Client: My target is a DUF1652 domain-containing protein from Pseudomonas, possibly a single domain of it: MQTYLQAKRILEDSFAPYGCRCTLEADGSMTVQLLAPNSTDVELTVPKIPRQDWNSLRAVARLALELRQTLDLAILQKDRPASAMHQKAS

My starting binder is this nanobody: QVQLQESGGGLVQPGGSLRLSCAASGFTFSDNLMNWVRQAPEKGLEWVSAISGTGRRTYYKDSVKGRFTVSRDNAKNTLYLQMNSLKPEDAAQYYCAKLGYDGYGTPSYRGQGTQVTVSS

Folding the sequences together gives this model.
Amino acid sequence: MQTYLQAKRILEDSFAPYGCRCTLEADGSMTVQLLAPNSTDVELTVPKIPRQDWNSLRAVARLALELRQTLDLAILQKDRPASAMHQKAS
Amino acid sequence: QVQLQESGGGLVQPGGSLRLSCAASGFTFSDNLMNWVRQAPEKGLEWVSAISGTGRRTYYKDSVKGRFTVSRDNAKNTLYLQMNSLKPEDAAQYYCAKLGYDGYGTPSYRGQGTQVTVSS
Repeated sequence: MQTYLQAKRILEDSFAPYGCRCTLEADGSMTVQLLAPNSTDVELTVPKIPRQDWNSLRAVARLALELRQTLDLAILQKDRPASAMHQKAS
Repeated sequence: QVQLQESGGGLVQPGGSLRLSCAASGFTFSDNLMNWVRQAPEKGLEWVSAISGTGRRTYYKDSVKGRFTVSRDNAKNTLYLQMNSLKPEDAAQYYCAKLGYDGYGTPSYRGQGTQVTVSS
């Protein structure tokens, strides 16, 4: 079973409506690009993800969550007021 | 309950440095991606940087790349932002932030923030 192809399939299905493009690099690492909806415009590039971060279902799921959380704050919540976030200070 | 408390802000001249800290509690810190976001007066929130739970992956907004370094100490439940070569456009209230646990549309949480002022 090809672990890269499994990981690629999972990741590329994980970010709707944003696109996701995975590329396997010559050194065995993976580069992931998150794309704007219905577009080739790249919103986020994460280069050189080591094999241990996608070499199992658990690792791929953790990576997908991390990328979704980053996308959410970096892109989806851009320009919202800070008061829209829940304040959790002592 | 999730608690986040930022510190380390202050007044610096252009080209100066500051180190921000965020003390976290009420959740498993090492399992969570952590973020720095900022808000300048009369502007919306701007994402600055993120770091994976293990600290192995870091992410930066292009305009701060090479000047800011995000790090974490999971033994101390503390997130850091080292800010070098500060510019007037970096002046803002800085917050550490996390998303809630339960999927898409989860709440974003932040502390009270710490003010960074850059003036000549």

Where is the site?

Consultant: It spans a helical face of the target, including Asp53, Glu66, Gln69, Thr70 and Leu73, the strand residues Leu44 and Val46, and the tail from Met85 to Ser90. Numbering is sequential along each chain, with no antibody scheme. All structures and binding effects here are predictions, not measurements. Each step starts from the best design so far, the baseline.

Client: Would L33N be a step backward for this binder?

Consultant: No, a predicted step forward. In CDR1, Leu33 rests against target Glu66 and Gln69. Asn33 keeps the Glu66 contact and hydrogen-bonds to Gln69, so a small amide probably suits this polar patch better than a hydrocarbon. The replacement joins the baseline.

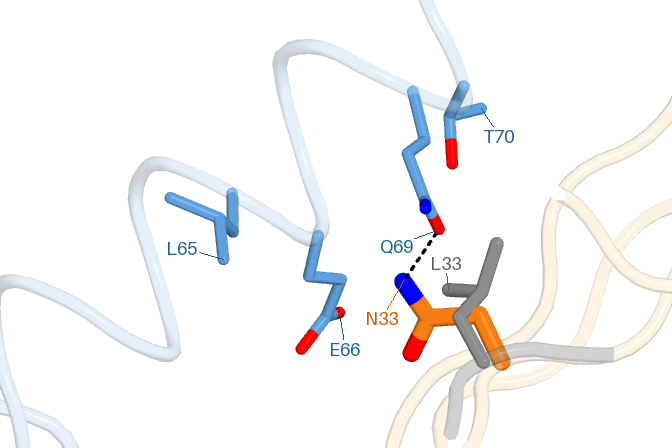
L33N, with the old side chain gray, the new one orange, and target Leu65, Glu66, Gln69 and Thr70 blue. Here and below, any dashes link polar atoms that lie close in one sampled model; a bond that most other predictions lack is treated as absent in the text.

Client: What's the binding outcome of P107T?

Consultant: A large predicted reduction. Pro107 in CDR3 has no steady target contact, and the variant has no reliable pose, so contacts don't explain the loss.

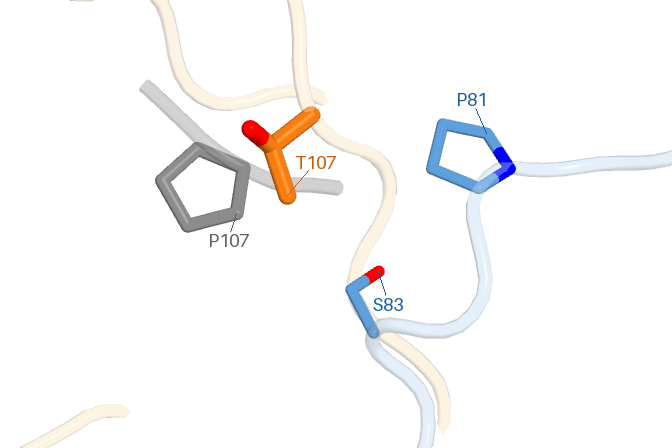
P107T laid onto the earlier pose, near target Pro81 and Ser83.

Client: Does Y59G+Y101F improve binding?

Consultant: No, a severe regression is predicted. Tyr59 in CDR2 lies against target Val46, Glu66, Leu67 and Thr70 and hydrogen-bonds to Glu66, while Tyr101 in CDR3 only grazes target Gln69. The variant cannot be placed confidently. Removing the Tyr59 side chain is the likelier cause, though the replacements come together.

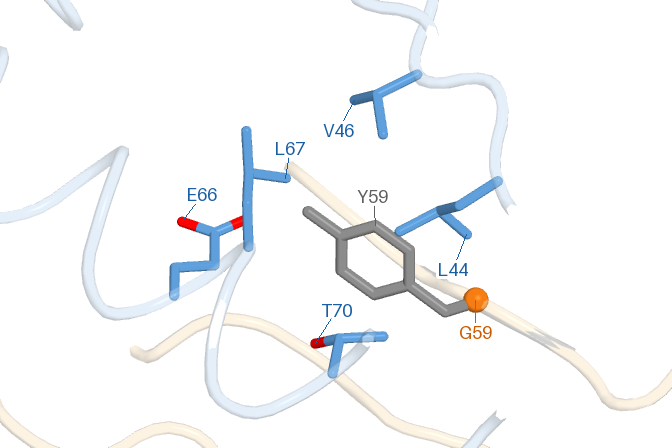
Y59G laid onto the earlier pose, near target Val46, Glu66, Leu67 and Thr70.

Client: Relative to the baseline, would P107T+S108L raise or lower binding?

Consultant: Raise it, the predictions say, and both are kept. Neither old CDR3 residue has a steady contact in the baseline. Now the pose shifts: Thr107 meets target His86 and Lys88, while Leu108 nestles against target Leu73, Met85 and Gln87 and forms backbone hydrogen bonds with His86 and Lys88. Binder Leu4 and Tyr101 gain hydrogen bonds to target Ser90 and Gln69, respectively. Since P107T alone fares badly, Leu108 appears to make the difference, perhaps by holding the tail against a hydrophobic patch.

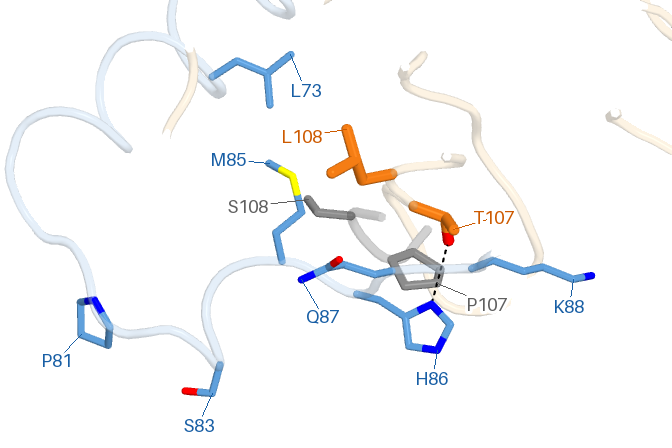
P107T+S108L with target Leu73, Met85, His86, Gln87 and Lys88.

Client: Would Y59K+L108H set the binder back?

Consultant: Yes, predicted binding worsens greatly, with no dependable pose. Binder Tyr59 covers target Val46 and Thr70, and binder Leu108 covers target Leu73 and Met85. Charged lysine and polar histidine plausibly fit these largely nonpolar surfaces poorly, but either could be responsible.

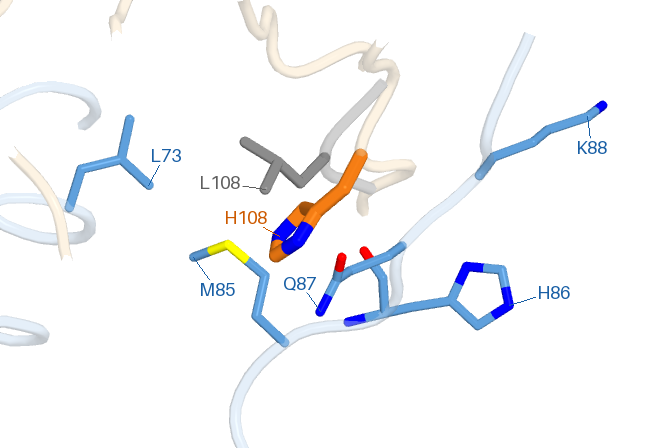
L108H laid onto the earlier pose, near target Leu73 and Met85 through Lys88.

Client: How does binding come out with S52T+Y109G?

Consultant: Far lower, as modelled. Ser52 in CDR2 touches target Glu66, and Tyr109 in CDR3 leans on target Lys88. The variant's placement is uncertain. Threonine's extra methyl might crowd the helix, or glycine might loosen CDR3 while removing the ring's packing.

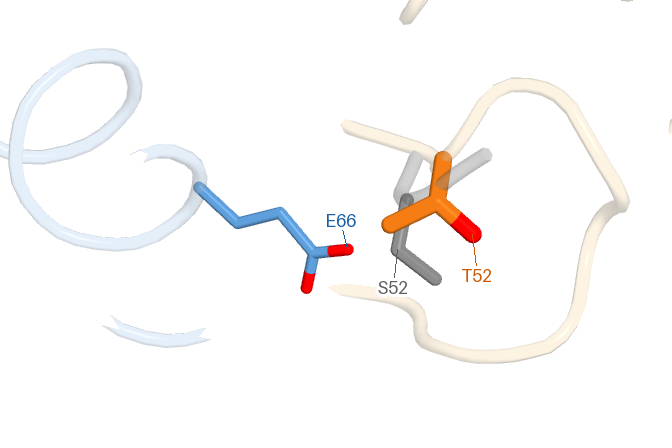
S52T beside target Glu66.

Client: Is L99I+Y101L an improvement?

Consultant: No, predicted binding is neither better nor worse, so the baseline stays. In CDR3, Ile99 keeps leucine's contacts with target Gln69 and Leu73 but loses Met85. Leu101 gives up tyrosine's contact with target Leu65 and its hydrogen bond to Gln69. Those interactions seem dispensable here.

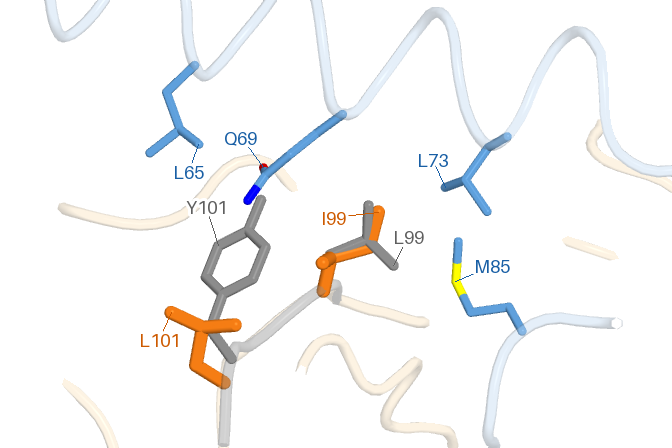
L99I+Y101L with target Leu65, Gln69, Leu73 and Met85.

Client: Should I expect Y59T+T107S to raise or lower binding?

Consultant: Expect it to fall sharply. Binder Thr59 reaches target Leu44 and Val46 but loses tyrosine's Thr70 contact and Glu66 hydrogen bond. Binder Ser107 keeps target Lys88 but loses His86. Elsewhere, binder Asn33 switches its hydrogen bond from target Gln69 to Thr70. Threonine may be too short to span strand and helix as tyrosine does, though its effect isn't isolated.

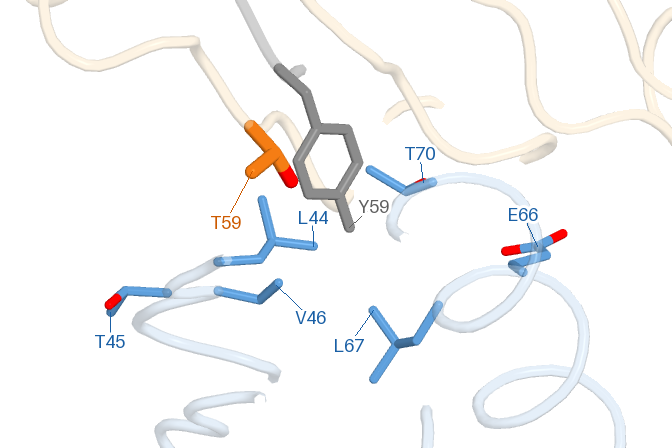
Y59T with target Leu44, Val46, Glu66 and Thr70.

Client: Would Y59F+Y101F be a step backward?

Consultant: Yes, a large one in the predictions, leaving no trustworthy pose. Phenylalanine keeps each ring but lacks the hydroxyl for hydrogen bonding, from binder Tyr59 to target Glu66 and from binder Tyr101 to target Gln69. Since L99I+Y101L tolerates losing the latter bond, I suspect the Tyr59 hydroxyl matters more.

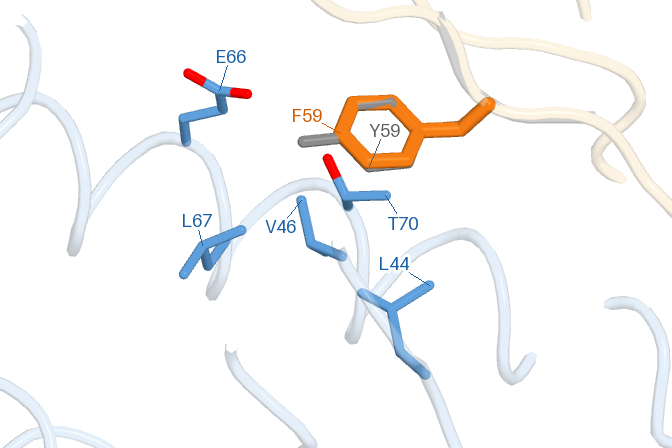
Y59F laid onto the earlier pose, near target Val46, Glu66 and Thr70.

Client: What's the outcome of S52G+G53S?

Consultant: A predicted improvement, and both replacements enter the baseline. In CDR2, Gly52 only brushes target Glu66, where serine packs against it. Ser53 lightly touches target Arg62 and Glu66, where glycine has no steady contact. Binder Arg56 also comes near the like-charged target Arg62. These contacts don't explain the gain; moving the glycine may let the loop settle better.

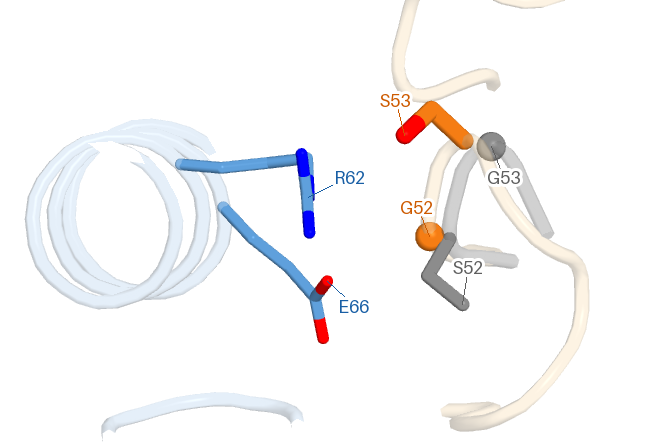
S52G+G53S with target Arg62 and Glu66.

Client: Does N33Y+L108W bind better?

Consultant: No, it is predicted to bind far worse. Binder Tyr33 trades asparagine's hydrogen bond to target Gln69 for bonds to Thr70 and the Glu66 backbone. Binder Trp108 reaches target Gln69, Asp72, Leu73 and Gln77, but loses leucine's Gln87 contact and backbone pairing with Lys88. The pose shifts, suggesting that the bulky rings gain contacts at the expense of overall fit.

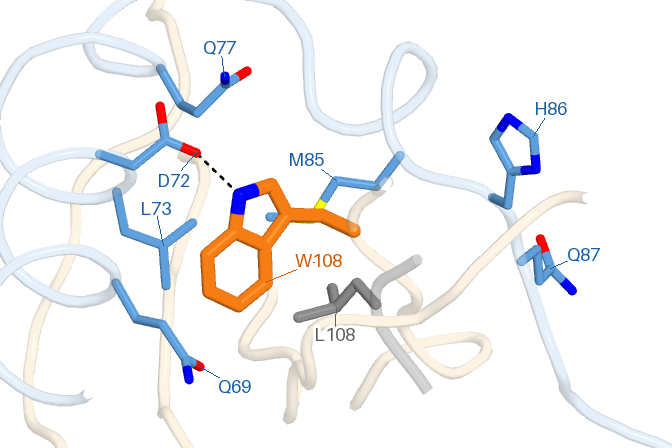
L108W with target Gln69, Asp72, Leu73, Gln77 and Met85.

Client: Would Y104T raise or lower binding?

Consultant: Neither; predicted binding is about level, and the baseline stands. Tyr104 in CDR3 touches target His86, whereas Thr104 has no steady partner. Binder Thr107 also loses its hydrogen bond to that histidine, so these contacts apparently contribute little.

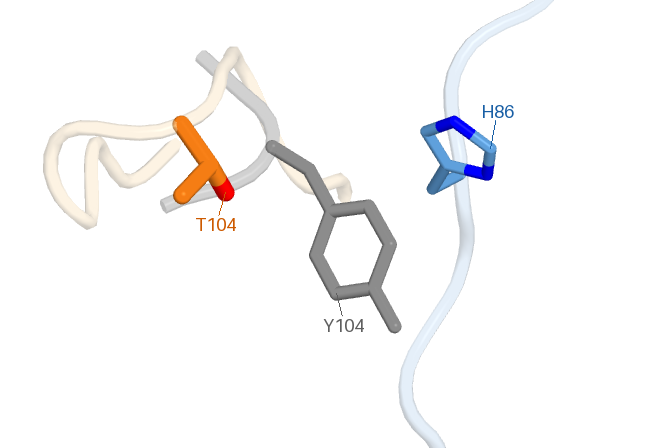
Y104T beside target His86.

Client: Would R56S+R57K be a setback?

Consultant: Yes, computed binding drops steeply, and no convincing pose emerges. Both CDR2 arginines form salt bridges with target Asp53, and Arg57 also bridges to target Glu66. Serine removes a charge, while lysine keeps one but lacks arginine's broad hydrogen-bonding head. Together they probably disrupt this network.

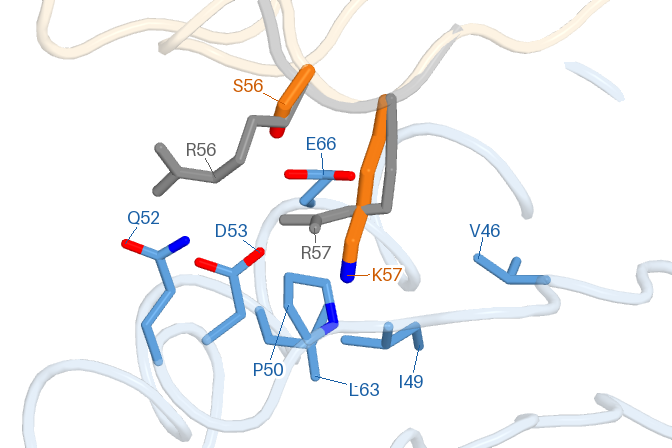
R56S+R57K laid onto the earlier pose, near target Gln52, Asp53 and Glu66.

Client: What happens to binding with R56F+Y109R?

Consultant: A large predicted reduction. Binder Phe56 touches target Pro50, giving up arginine's Gln52 contact and Asp53 salt bridge. Binder Arg109 still lies against target Lys88, but now puts like charges together. Lost attraction and added repulsion could both contribute.

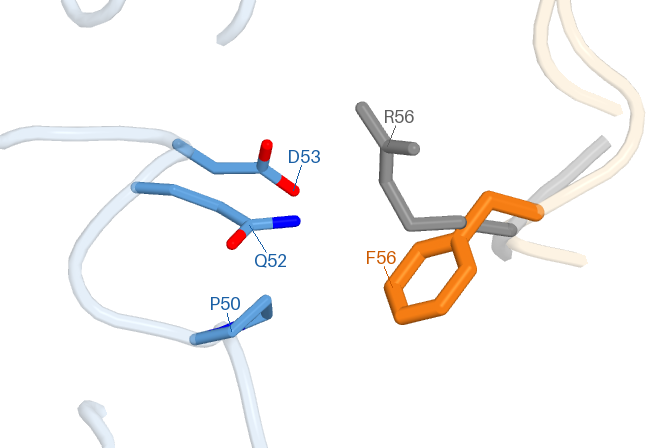
R56F with target Pro50, Gln52 and Asp53.

Client: Does Y101L+L108Y represent an improvement?

Consultant: No, a predicted regression. Binder Leu101 touches target Leu65 instead of hydrogen-bonding to Gln69. Binder Tyr108 still meets target Met85 and Gln87 but loses the backbone bonds to His86 and Lys88. Because Y101L is tolerated alongside L99I, disturbed pairing with the tail seems the likelier cause.

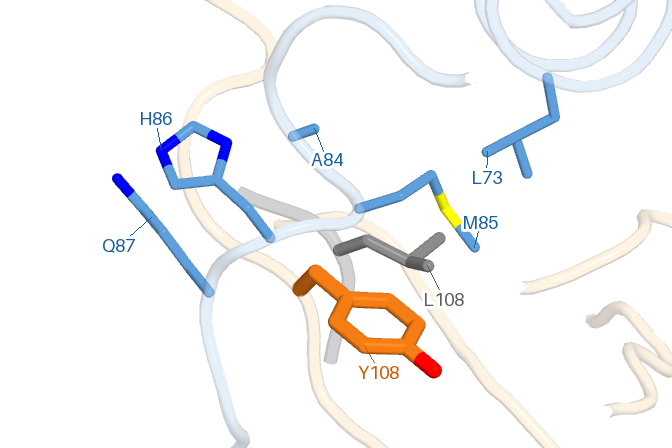
L108Y with target Leu73, Met85, His86 and Gln87.

Client: Against the baseline, would Y109Q raise or lower binding?

Consultant: Lower it, by prediction. Binder Gln109 loses tyrosine's contact with target Lys88, and other contacts with target Ser90, Met85 and Gln69 disappear too. An aromatic ring lying along lysine's hydrocarbon stem may steady the wider interface.

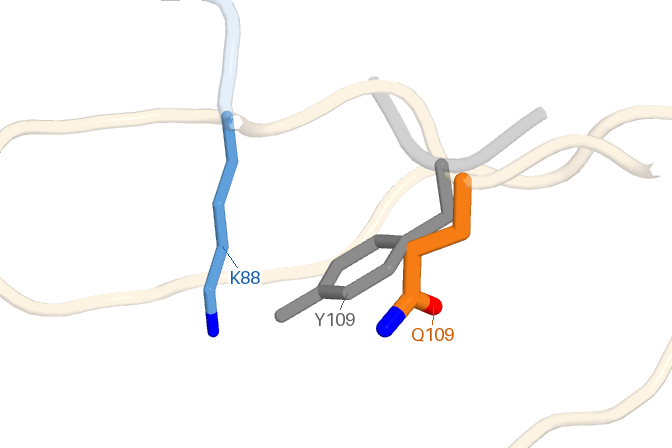
Y109Q beside target Lys88.

Client: Would N33K+Y109E move the binder backward?

Consultant: Yes, modelled binding is much worse, with no reliable placement. The replacements remove the binder's amide that bonds to target Gln69 and its ring against target Lys88. The new charges look complementary to target Glu66 and Lys88, but charge alone apparently cannot replace that fit.

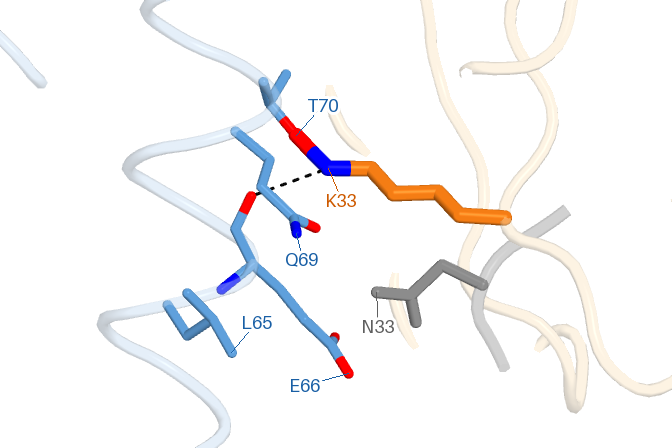
N33K with target Leu65, Glu66, Gln69 and Thr70.

Client: What's the binding outcome of T107I?

Consultant: No meaningful predicted shift, so Thr107 stays. Binder Ile107 loses threonine's hydrogen bond to target His86 but still packs there, and touches Lys88 in place of Gln87. A similarly branched side chain seems to serve without that bond.

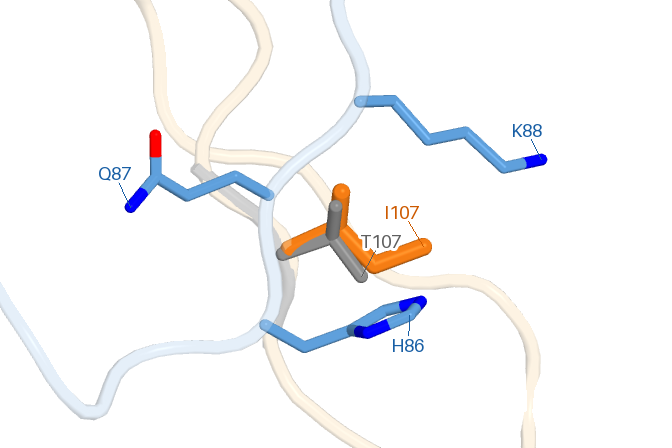
T107I with target His86, Gln87 and Lys88.

Client: Does R56L improve binding?

Consultant: No, a large regression is predicted. Binder Leu56 touches target Pro50 but loses Gln52 and the Asp53 salt bridge, and binder Arg57 stops packing against target Glu66. This lone replacement suggests that arginine's attraction to Asp53 outweighs any repulsion from target Arg62.

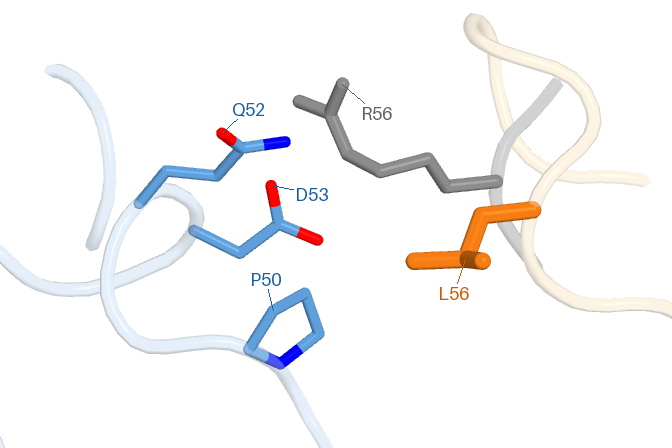
R56L with target Pro50, Gln52 and Asp53.

Client: Which design comes out best overall?

Consultant: The one carrying L33N+S52G+G53S+P107T+S108L. It is predicted to bind far better than the start, with a confidently modelled interface: QVQLQESGGGLVQPGGSLRLSCAASGFTFSDNNMNWVRQAPEKGLEWVSAIGSTGRRTYYKDSVKGRFTVSRDNAKNTLYLQMNSLKPEDAAQYYCAKLGYDGYGTTLYRGQGTQVTVSS

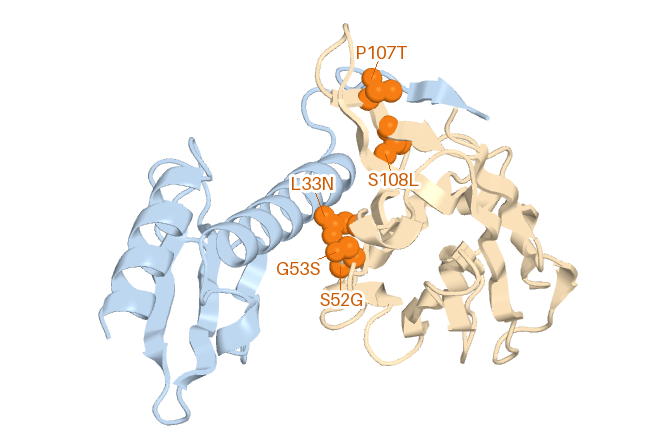
The final complex, with the target pale blue, the binder pale orange and side chains that differ from the start as orange spheres.

Client: So what does this target want from a binder?

Consultant: On the helical face, the predictions favor a small amide at binder position 33 for target Gln69, and arginine at 56 for target Asp53. They also favor keeping binder Arg57, which bridges target Asp53 and Glu66, and Tyr59, whose ring spans strand and helix while its hydroxyl reaches Glu66, though the evidence for both comes from paired replacements. Framework Trp47, never varied, covers target Thr70, Leu73 and Ala74. Binder Gly52 and Ser53 are favored as a pair.

Along the tail, they favor leucine at binder 108 against target Met85 and tyrosine at 109 against target Lys88, with the backbones of binder Leu108 and Arg110 pairing with the tail. Binder positions 99, 101 and 104 tolerate some change, as does 107 once Leu108 is present.

The predictions argue against removing the charge at 56 or the tyrosines at 59 and 109, and against the combinations that put rings at 108 or long or bulky side chains at 33, even when these add contacts.